# Reading a nanobody interface with a DUF493 protein

The starting design is a 114-residue nanobody (VHH) that rests all three CDR loops and part of its framework against a DUF493 domain-containing protein from Chlorobiales. Nothing here comes from a binding experiment: every structure and effect is a prediction. Residues are numbered sequentially along each chain, without an antibody numbering scheme.

Target sequence: MKDISFDRLQARLDEEKYPSPFVFKFIAPLERVNDVIKIFNPSPVTTKSSRNGNYISVTAELEMHSSSEIISIYRAASAIDGVILL

Starting nanobody: QVQLVESGGGLVQAGGSLRLSCAASGSPIGLNNVGWYRQAPGKQRELVAAIFLLVEDKYADSVKGRFTLSRDNAKNTVYLQMNSLKPEDTAVYYCNVKGPRSYWGQGTQVTVSS

A model of the two together, with the target as the first chain:
Amino acid sequence: MKDISFDRLQARLDEEKYPSPFVFKFIAPLERVNDVIKIFNPSPVTTKSSRNGNYISVTAELEMHSSSEIISIYRAASAIDGVILL
Amino acid sequence: QVQLVESGGGLVQAGGSLRLSCAASGSPIGLNNVGWYRQAPGKQRELVAAIFLLVEDKYADSVKGRFTLSRDNAKNTVYLQMNSLKPEDTAVYYCNVKGPRSYWGQGTQVTVSS
């Protein structure tokens, strides 16, 4: 999403207390899903295929220690073509 | 494990107001997508309003301008302020939190008399 302001998102995330569990959900084209999974290595992820198999949802629950850590993961995912941040 | 407790429902005359509360435990409200859904007798559960982490809040067209979401992170609670209530707003209202899966409260009844 081109409209995500990471500064605004970080300001909102800074209102929270850490460490905290946090759930990331991304939708990736099949050809990009391994790039998304690598963001989380070695942490496990859950994947689920779309009806046609062309898109894969990737879900990861991690303990986050700061808003900057969360933002870093969102930035990495947003740099992968065709990945949707949920 | 996420647990959600809704409160604030009741009987109110048309034109009146109610404020619903959803107190969460087991997950911070501010780090999750959260929302209110409602289900009237014989109808499917429908989205009323939601707070999203990444995008703008969403309201059902039927409630825009009348209902307002807010949250209090210190209390881990999300609120739905319902103004200008109409009989068609009568339903059980459910709080929903999206974690690894959807979590739902038990619901709070809102009844709007004409």

In CDR1, Leu31 lies against target Glu16 and Phe22. In CDR2, the backbone of Phe52 hydrogen-bonds to target Arg12, Leu53 rests on target Leu9, Leu13 and Phe22, and Leu54 on target Leu9, Tyr74, Leu85 and Leu86. Framework Arg71 forms salt bridges with target Glu15 and Glu16, although it sits near the like-charged target Arg12, and Asn73 hydrogen-bonds to the same glutamates. In CDR3, the backbone of Gly99 hydrogen-bonds to target Lys25, and Pro100 meets target Val23.

Each variant mutates the incumbent, meaning the best design so far, and is compared with it.

## L31I

Leu31 in CDR1 contacts target Glu16 and Phe22. What happens when its isomer isoleucine takes over?

Prediction: The variant ranks worse and is dropped. Ile31 has the same partners, so contacts alone do not explain the loss. Branching closer to the backbone may fit this spot less well.

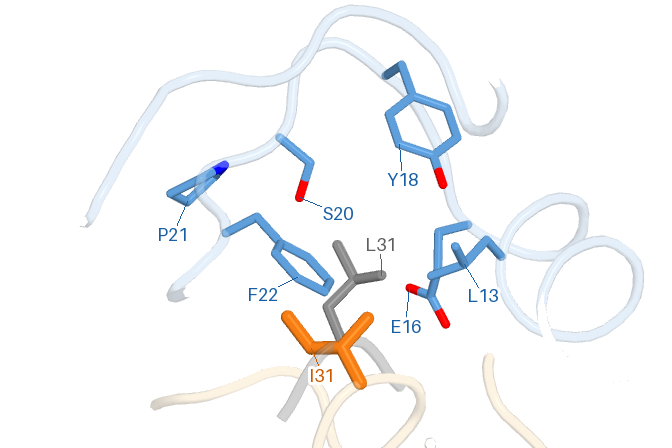
L31I near target Glu16 and Phe22, with the old side chain gray, the new one orange and target residues blue. Here and below, any dashes link polar atoms that lie close in one sampled model; the text follows the consensus of the predictions, so the two can differ.

## P100R

Pro100 in CDR3 lies against Val23 on a target strand. How does a long, positively charged arginine compare?

Prediction: The ranking is about level, so proline stays. Arg100 gives up the Val23 packing and hydrogen-bonds to target Thr46, apparently an even trade.

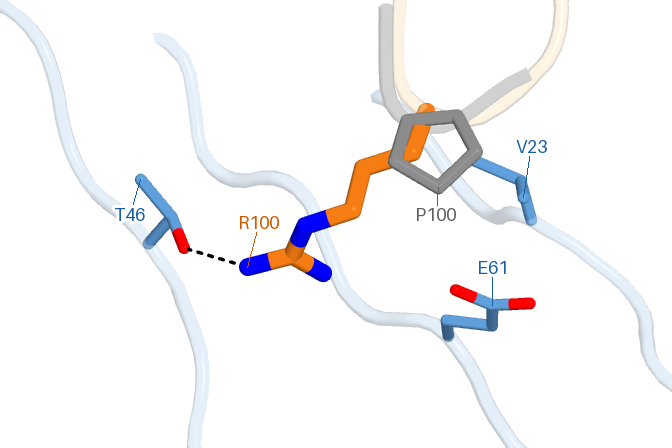
P100R with target Val23, Thr46 and Glu61.

## L31A

Alanine cuts Leu31, the neighbor of target Glu16 and Phe22, back to a methyl group. How much does side-chain size matter here?

Prediction: Predicted binding is far weaker, and leucine is retained. The variant has no reliable placement on the target, which suggests that leucine's nonpolar bulk helps seat CDR1.

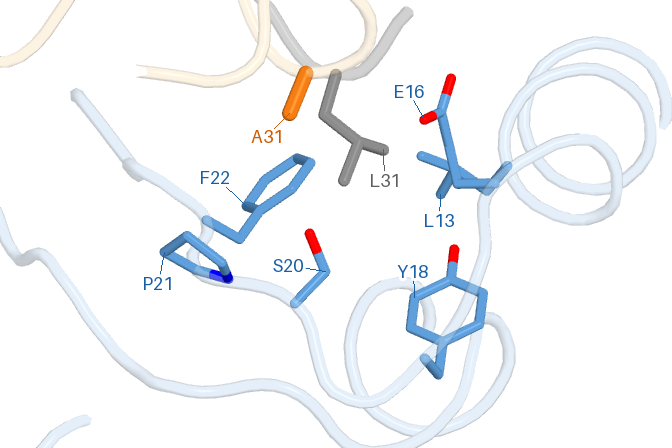
L31A with target Glu16, Tyr18 and Phe22.

## L53A

Leu53 in CDR2 sits among target Leu9, Leu13 and Phe22. What follows from the same trimming here?

Prediction: This mutation is predicted to impair binding severely and is discarded. No dependable binding arrangement emerges, probably because alanine leaves the hydrophobic patch between the target's helix and strand unfilled.

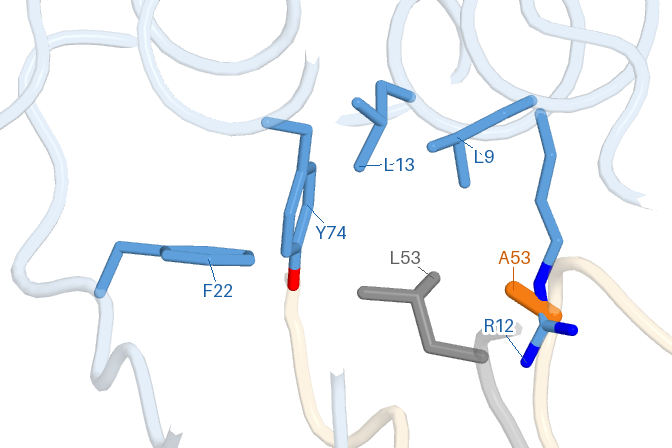
L53A, with the variant laid onto the earlier design's pose, beside target Leu9, Leu13 and Phe22.

## G30R

Gly30 in CDR1 only grazes target Glu16. What does an arginine do next to that acidic residue?

Prediction: The variant ranks far worse, so glycine remains. Its position on the target is uncertain. Despite the complementary charge, the loop may need glycine's small size or backbone freedom.

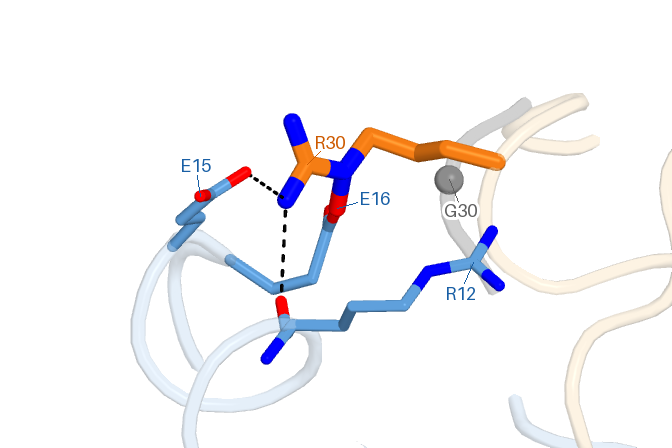
G30R with target Arg12, Glu15 and Glu16.

## P28K

Pro28, also in CDR1, brushes target Glu16 and Ser20. What comes of exchanging its rigid ring for a flexible, positive lysine?

Prediction: Predicted binding is stronger, and P28K becomes the incumbent. Lys28 hydrogen-bonds to target Ser20 and the backbone of target Lys17, while the nanobody's Asn73 gains packing against target Glu16. A long hydrogen-bond donor plausibly reaches polar groups that proline cannot engage.

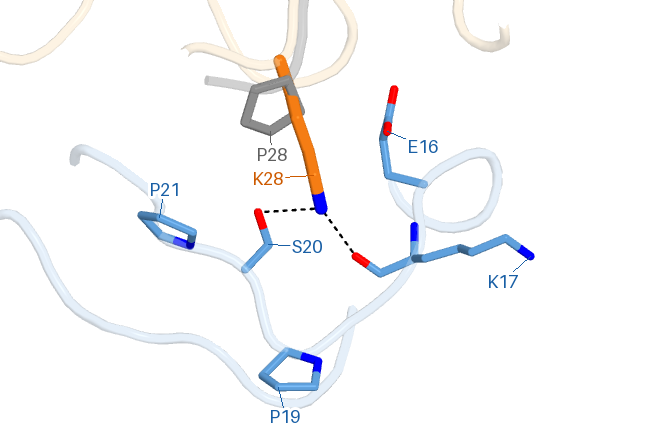
P28K with target Glu16, Lys17 and Ser20.

## V55A

Val55 in CDR2 makes glancing contact with target Arg8. Does shortening it to alanine make a difference?

Prediction: There is little change in rank, and valine is kept. Ala55 has no persistent partner on the target, so the original contact probably contributes little.

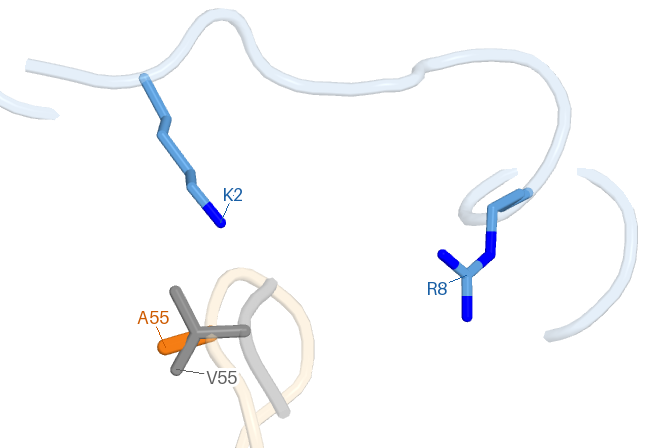
V55A with target Lys2 and Arg8.

## L53Y

In the incumbent, Leu53 nestles against target Leu9 and Phe22. How does tyrosine, with its aromatic ring and hydroxyl, fare there?

Prediction: It ranks much worse and is set aside. The complex has no well-defined arrangement. Since alanine also does poorly, the site seems to call for a particular size and shape, which a broad ring may exceed.

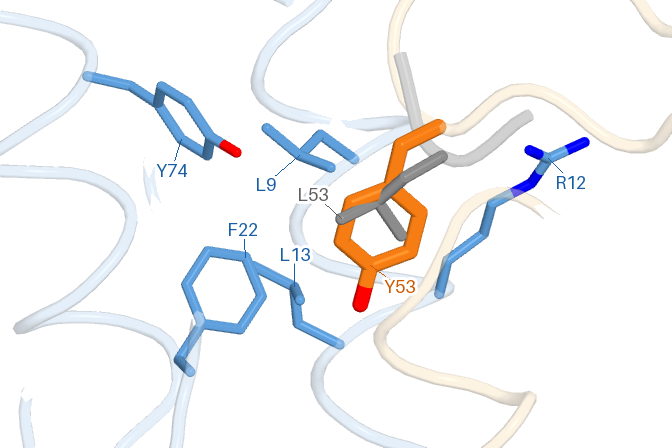
L53Y with target Leu9, Leu13, Phe22 and Tyr74.

## G30P

Gly30, lightly touching target Glu16, is the most flexible kind of residue. What if it becomes proline, the most constrained?

Prediction: Far weaker binding is predicted, and the incumbent stands. Pro30 contacts target Pro21 and Val23, and the interface rearranges. The nanobody's Lys28 now packs against target Pro21, and its Asp57 forms a salt bridge with target Arg12. However, the hydrogen bonds from Lys28 to the target Lys17 backbone and from Asn73 to target Glu15 disappear. As with arginine, losing glycine may distort CDR1, and the new contacts do not compensate.

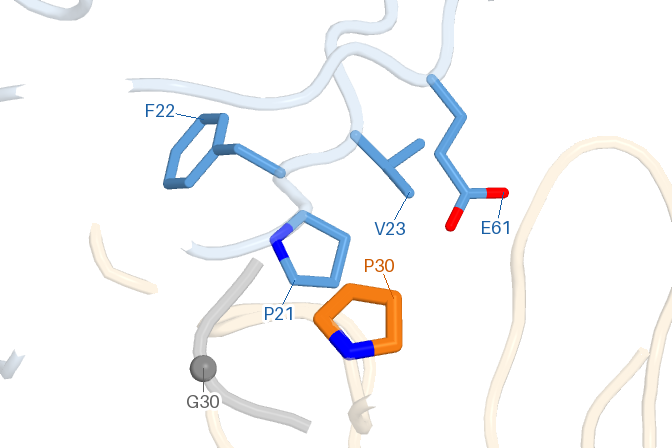
G30P, with the old binder laid onto the new pose, near target Pro21, Phe22 and Val23.

## L31N

Asparagine is close to leucine in size but polar. How does it serve in place of Leu31, against target Glu16 and Phe22?

Prediction: The variant ranks far worse and goes no further. Asn31 still touches Phe22 and hydrogen-bonds to target Ser20 and the target Pro21 backbone. The nanobody's Lys28 trades its bonds with target Lys17 and Ser20 for a salt bridge to Glu16, and its Asn73 loses a hydrogen bond to that glutamate. Together with isoleucine and alanine, this suggests that both leucine's shape and its hydrophobicity matter.

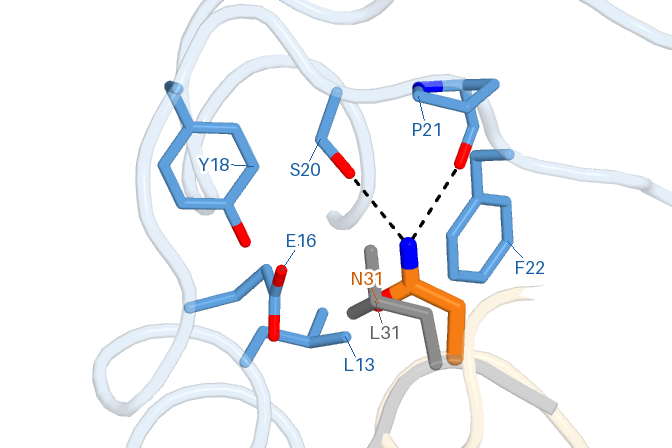
L31N with target Glu16, Ser20, Pro21 and Phe22.

## L53P

Leu53 contacts target Leu9 and Phe22. What is the effect of proline, which is also nonpolar but ties its side chain to the backbone?

Prediction: A large drop in predicted binding leaves leucine in place. As with alanine and tyrosine, no convincing docked structure results. Proline probably cannot fill leucine's space and may also bend CDR2.

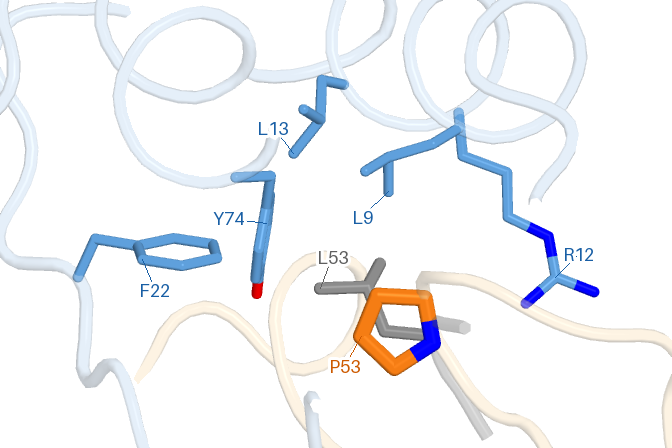
L53P with target Leu9, Leu13 and Phe22.

## P100V

Back in CDR3, Pro100 rests on target Val23. What does a small, branched valine do here?

Prediction: The mutation is predicted to improve binding, and the incumbent now carries P28K/P100V. Val100 keeps the Val23 contact and also packs against target Glu61. It likely covers this strand surface more fully than proline, without abandoning Val23 as arginine does.

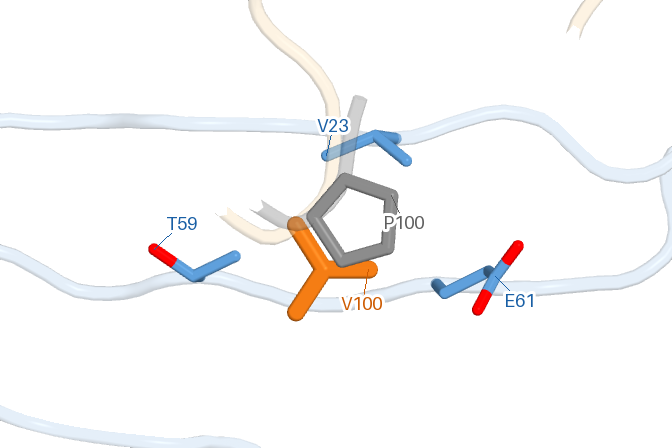
P100V with target Val23, Thr59 and Glu61.

## N32F

Asn32 in CDR1 has only faint contact with target Arg12 and Val23. How does a large, hydrophobic phenylalanine change things?

Prediction: It ranks worse, so asparagine stays. Phe32 remains just as marginal to both residues, although the backbone of the nanobody's Leu53 gains a hydrogen bond to target Arg8. These contacts do not account for the decline; the ring may add bulk without finding a surface to cover.

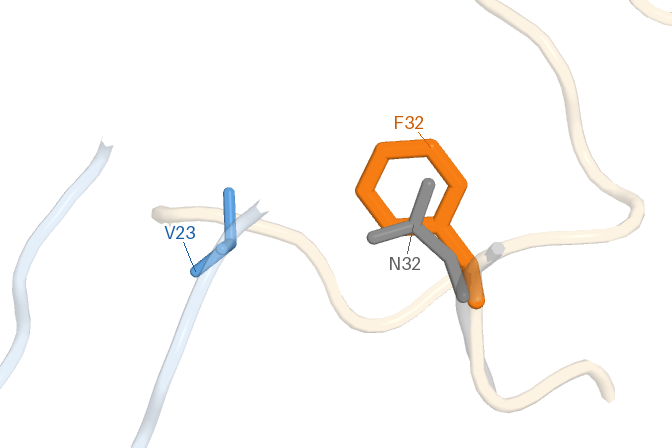
N32F with target Val23.

## V100L

Val100 lies across target Val23 and Glu61. What difference does the extra carbon of leucine make?

Prediction: Predicted binding is essentially unchanged, and valine is retained. Leu100 meets the same partners, suggesting that this site accepts either branched aliphatic side chain.

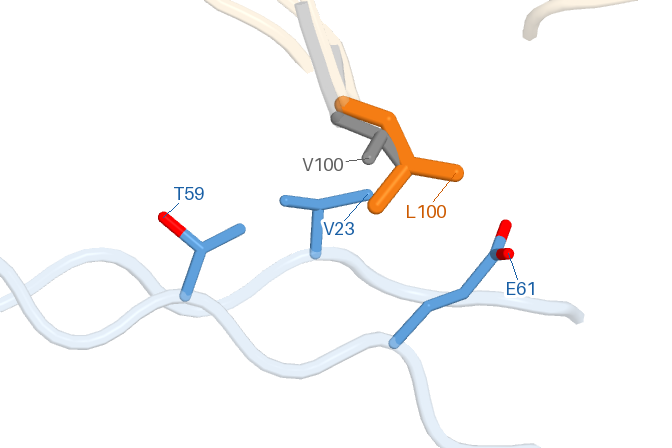
V100L with target Val23, Thr59 and Glu61.

## G99A

Gly99 in CDR3 hydrogen-bonds through its backbone to target Lys25. What happens when this glycine acquires a methyl group?

Prediction: The variant ranks about the same and is not carried forward. Ala99 preserves the backbone bond, and the nanobody's Leu53 picks up contact with target Leu13. There appears to be room for a methyl group, but no advantage in it.

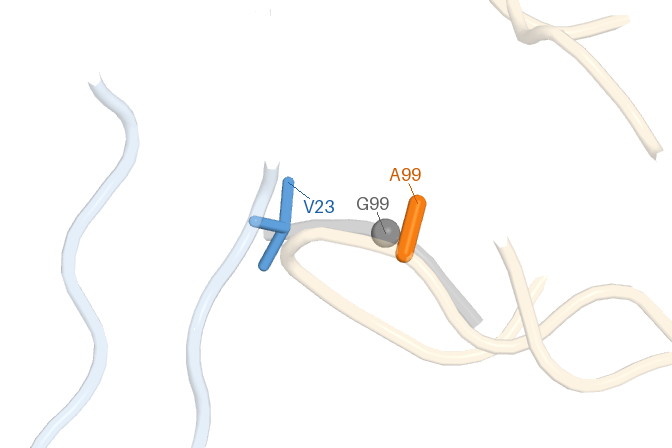
G99A with target Val23.

## F52W

Phe52 in CDR2 engages target Arg12 by a backbone hydrogen bond. How does the larger ring system of tryptophan compare?

Prediction: The two designs rank about equally, so phenylalanine remains. Trp52 makes the same bond, and a backbone interaction is plausibly indifferent to which of these aromatic groups is attached.

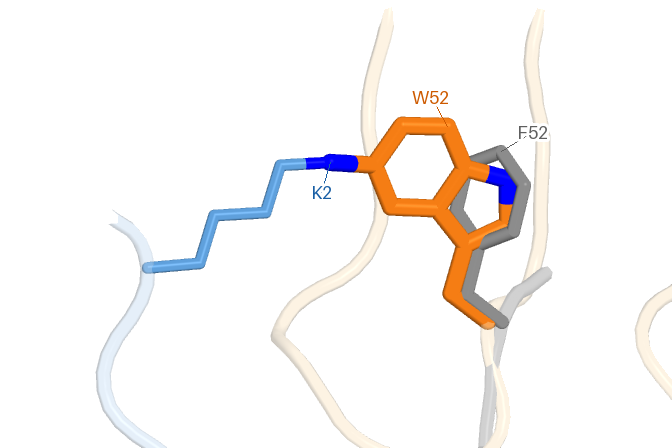
F52W with target Lys2.

## K28R

Lys28 packs against target Glu16 and Ser20 and hydrogen-bonds to Ser20 and the target Lys17 backbone. What if arginine supplies the positive charge?

Prediction: No real shift in binding is predicted, and lysine stays. Arg28 replaces those contacts with a salt bridge to Glu16. The advantage over proline may therefore come from having a long, basic side chain more than from any particular hydrogen bond.

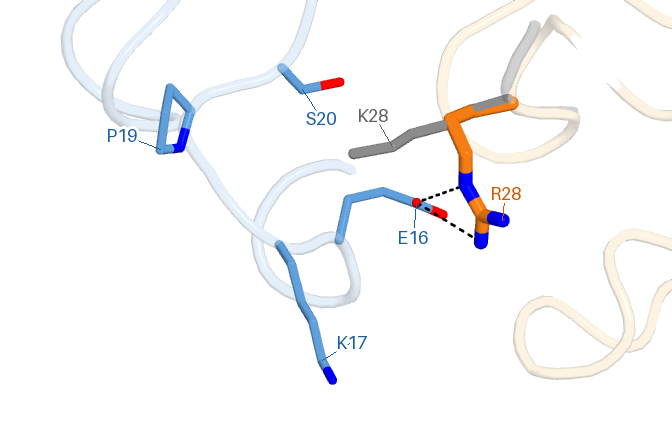
K28R with target Glu16, Lys17 and Ser20.

## I51R

Ile51 in CDR2 just skims target Arg12. What results from putting an arginine here?

Prediction: The mutation is predicted to impair binding and is not adopted. Arg51 finds no lasting target contact. The nanobody's Leu53 and Arg71 both lose their packing against Arg12, although Leu53 gains a backbone hydrogen bond to it. Extra positive charge may unsettle Arg12, or isoleucine may be needed to support the loop.

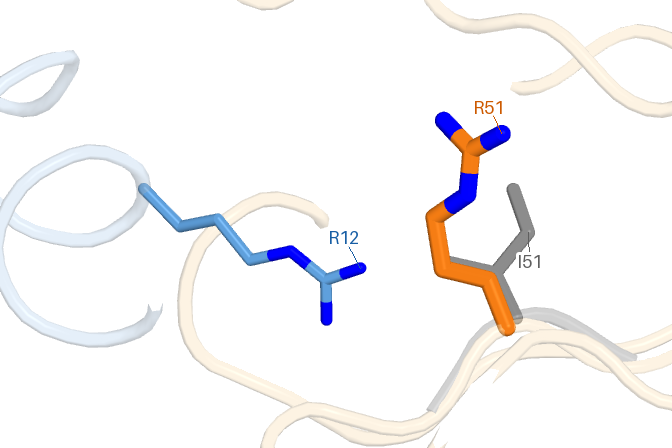
I51R with target Arg12.

## What the target asks of a binder

The best design overall is P28K/P100V. It ranks far better than the starting nanobody, though its predicted interface is only moderately confident.

Final nanobody: QVQLVESGGGLVQAGGSLRLSCAASGSKIGLNNVGWYRQAPGKQRELVAAIFLLVEDKYADSVKGRFTLSRDNAKNTVYLQMNSLKPEDTAVYYCNVKGVRSYWGQGTQVTVSS

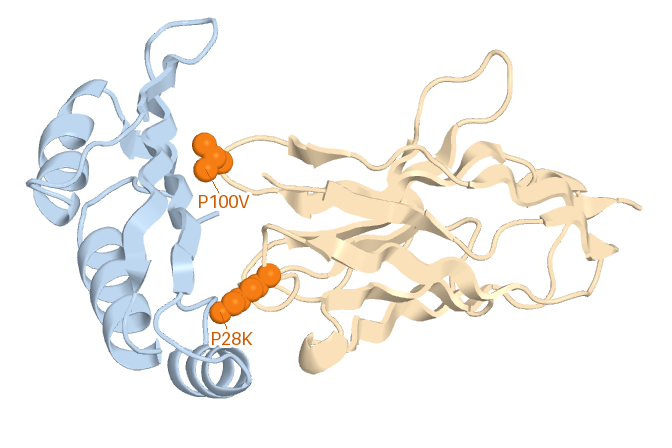
The whole final complex, with the target pale blue, the nanobody pale orange and the side chains changed by P28K/P100V as orange spheres.

The predictions favor a hydrophobic core built on nanobody Leu31 and Leu53, which both meet target Phe22, with Leu53 also covering target Leu9 and Arg12. Every replacement tried at either position ranks worse. Nanobody Leu54 extends this surface over target Ile4, Leu9, Tyr74, Leu85 and Leu86, but its importance is untested.

Beside that core, they favor lysine or arginine at nanobody position 28, facing the target's Glu16 to Ser20 stretch, and valine or leucine at position 100, against target Val23 and Glu61. Framework Arg71 and Asn73, also untested, supply polar contacts around target Glu15 and Glu16. Positions 52 and 99 bond through their backbones and tolerate the conservative mutations tried, while the peripheral position 55 accepts alanine.

The predictions argue against shrinking or reshaping Leu31 and Leu53, making position 31 polar, replacing Gly30, or placing phenylalanine at 32 or arginine at 51. They favor designs that preserve the leucine core and the shape of its loops while adding contacts at the edges.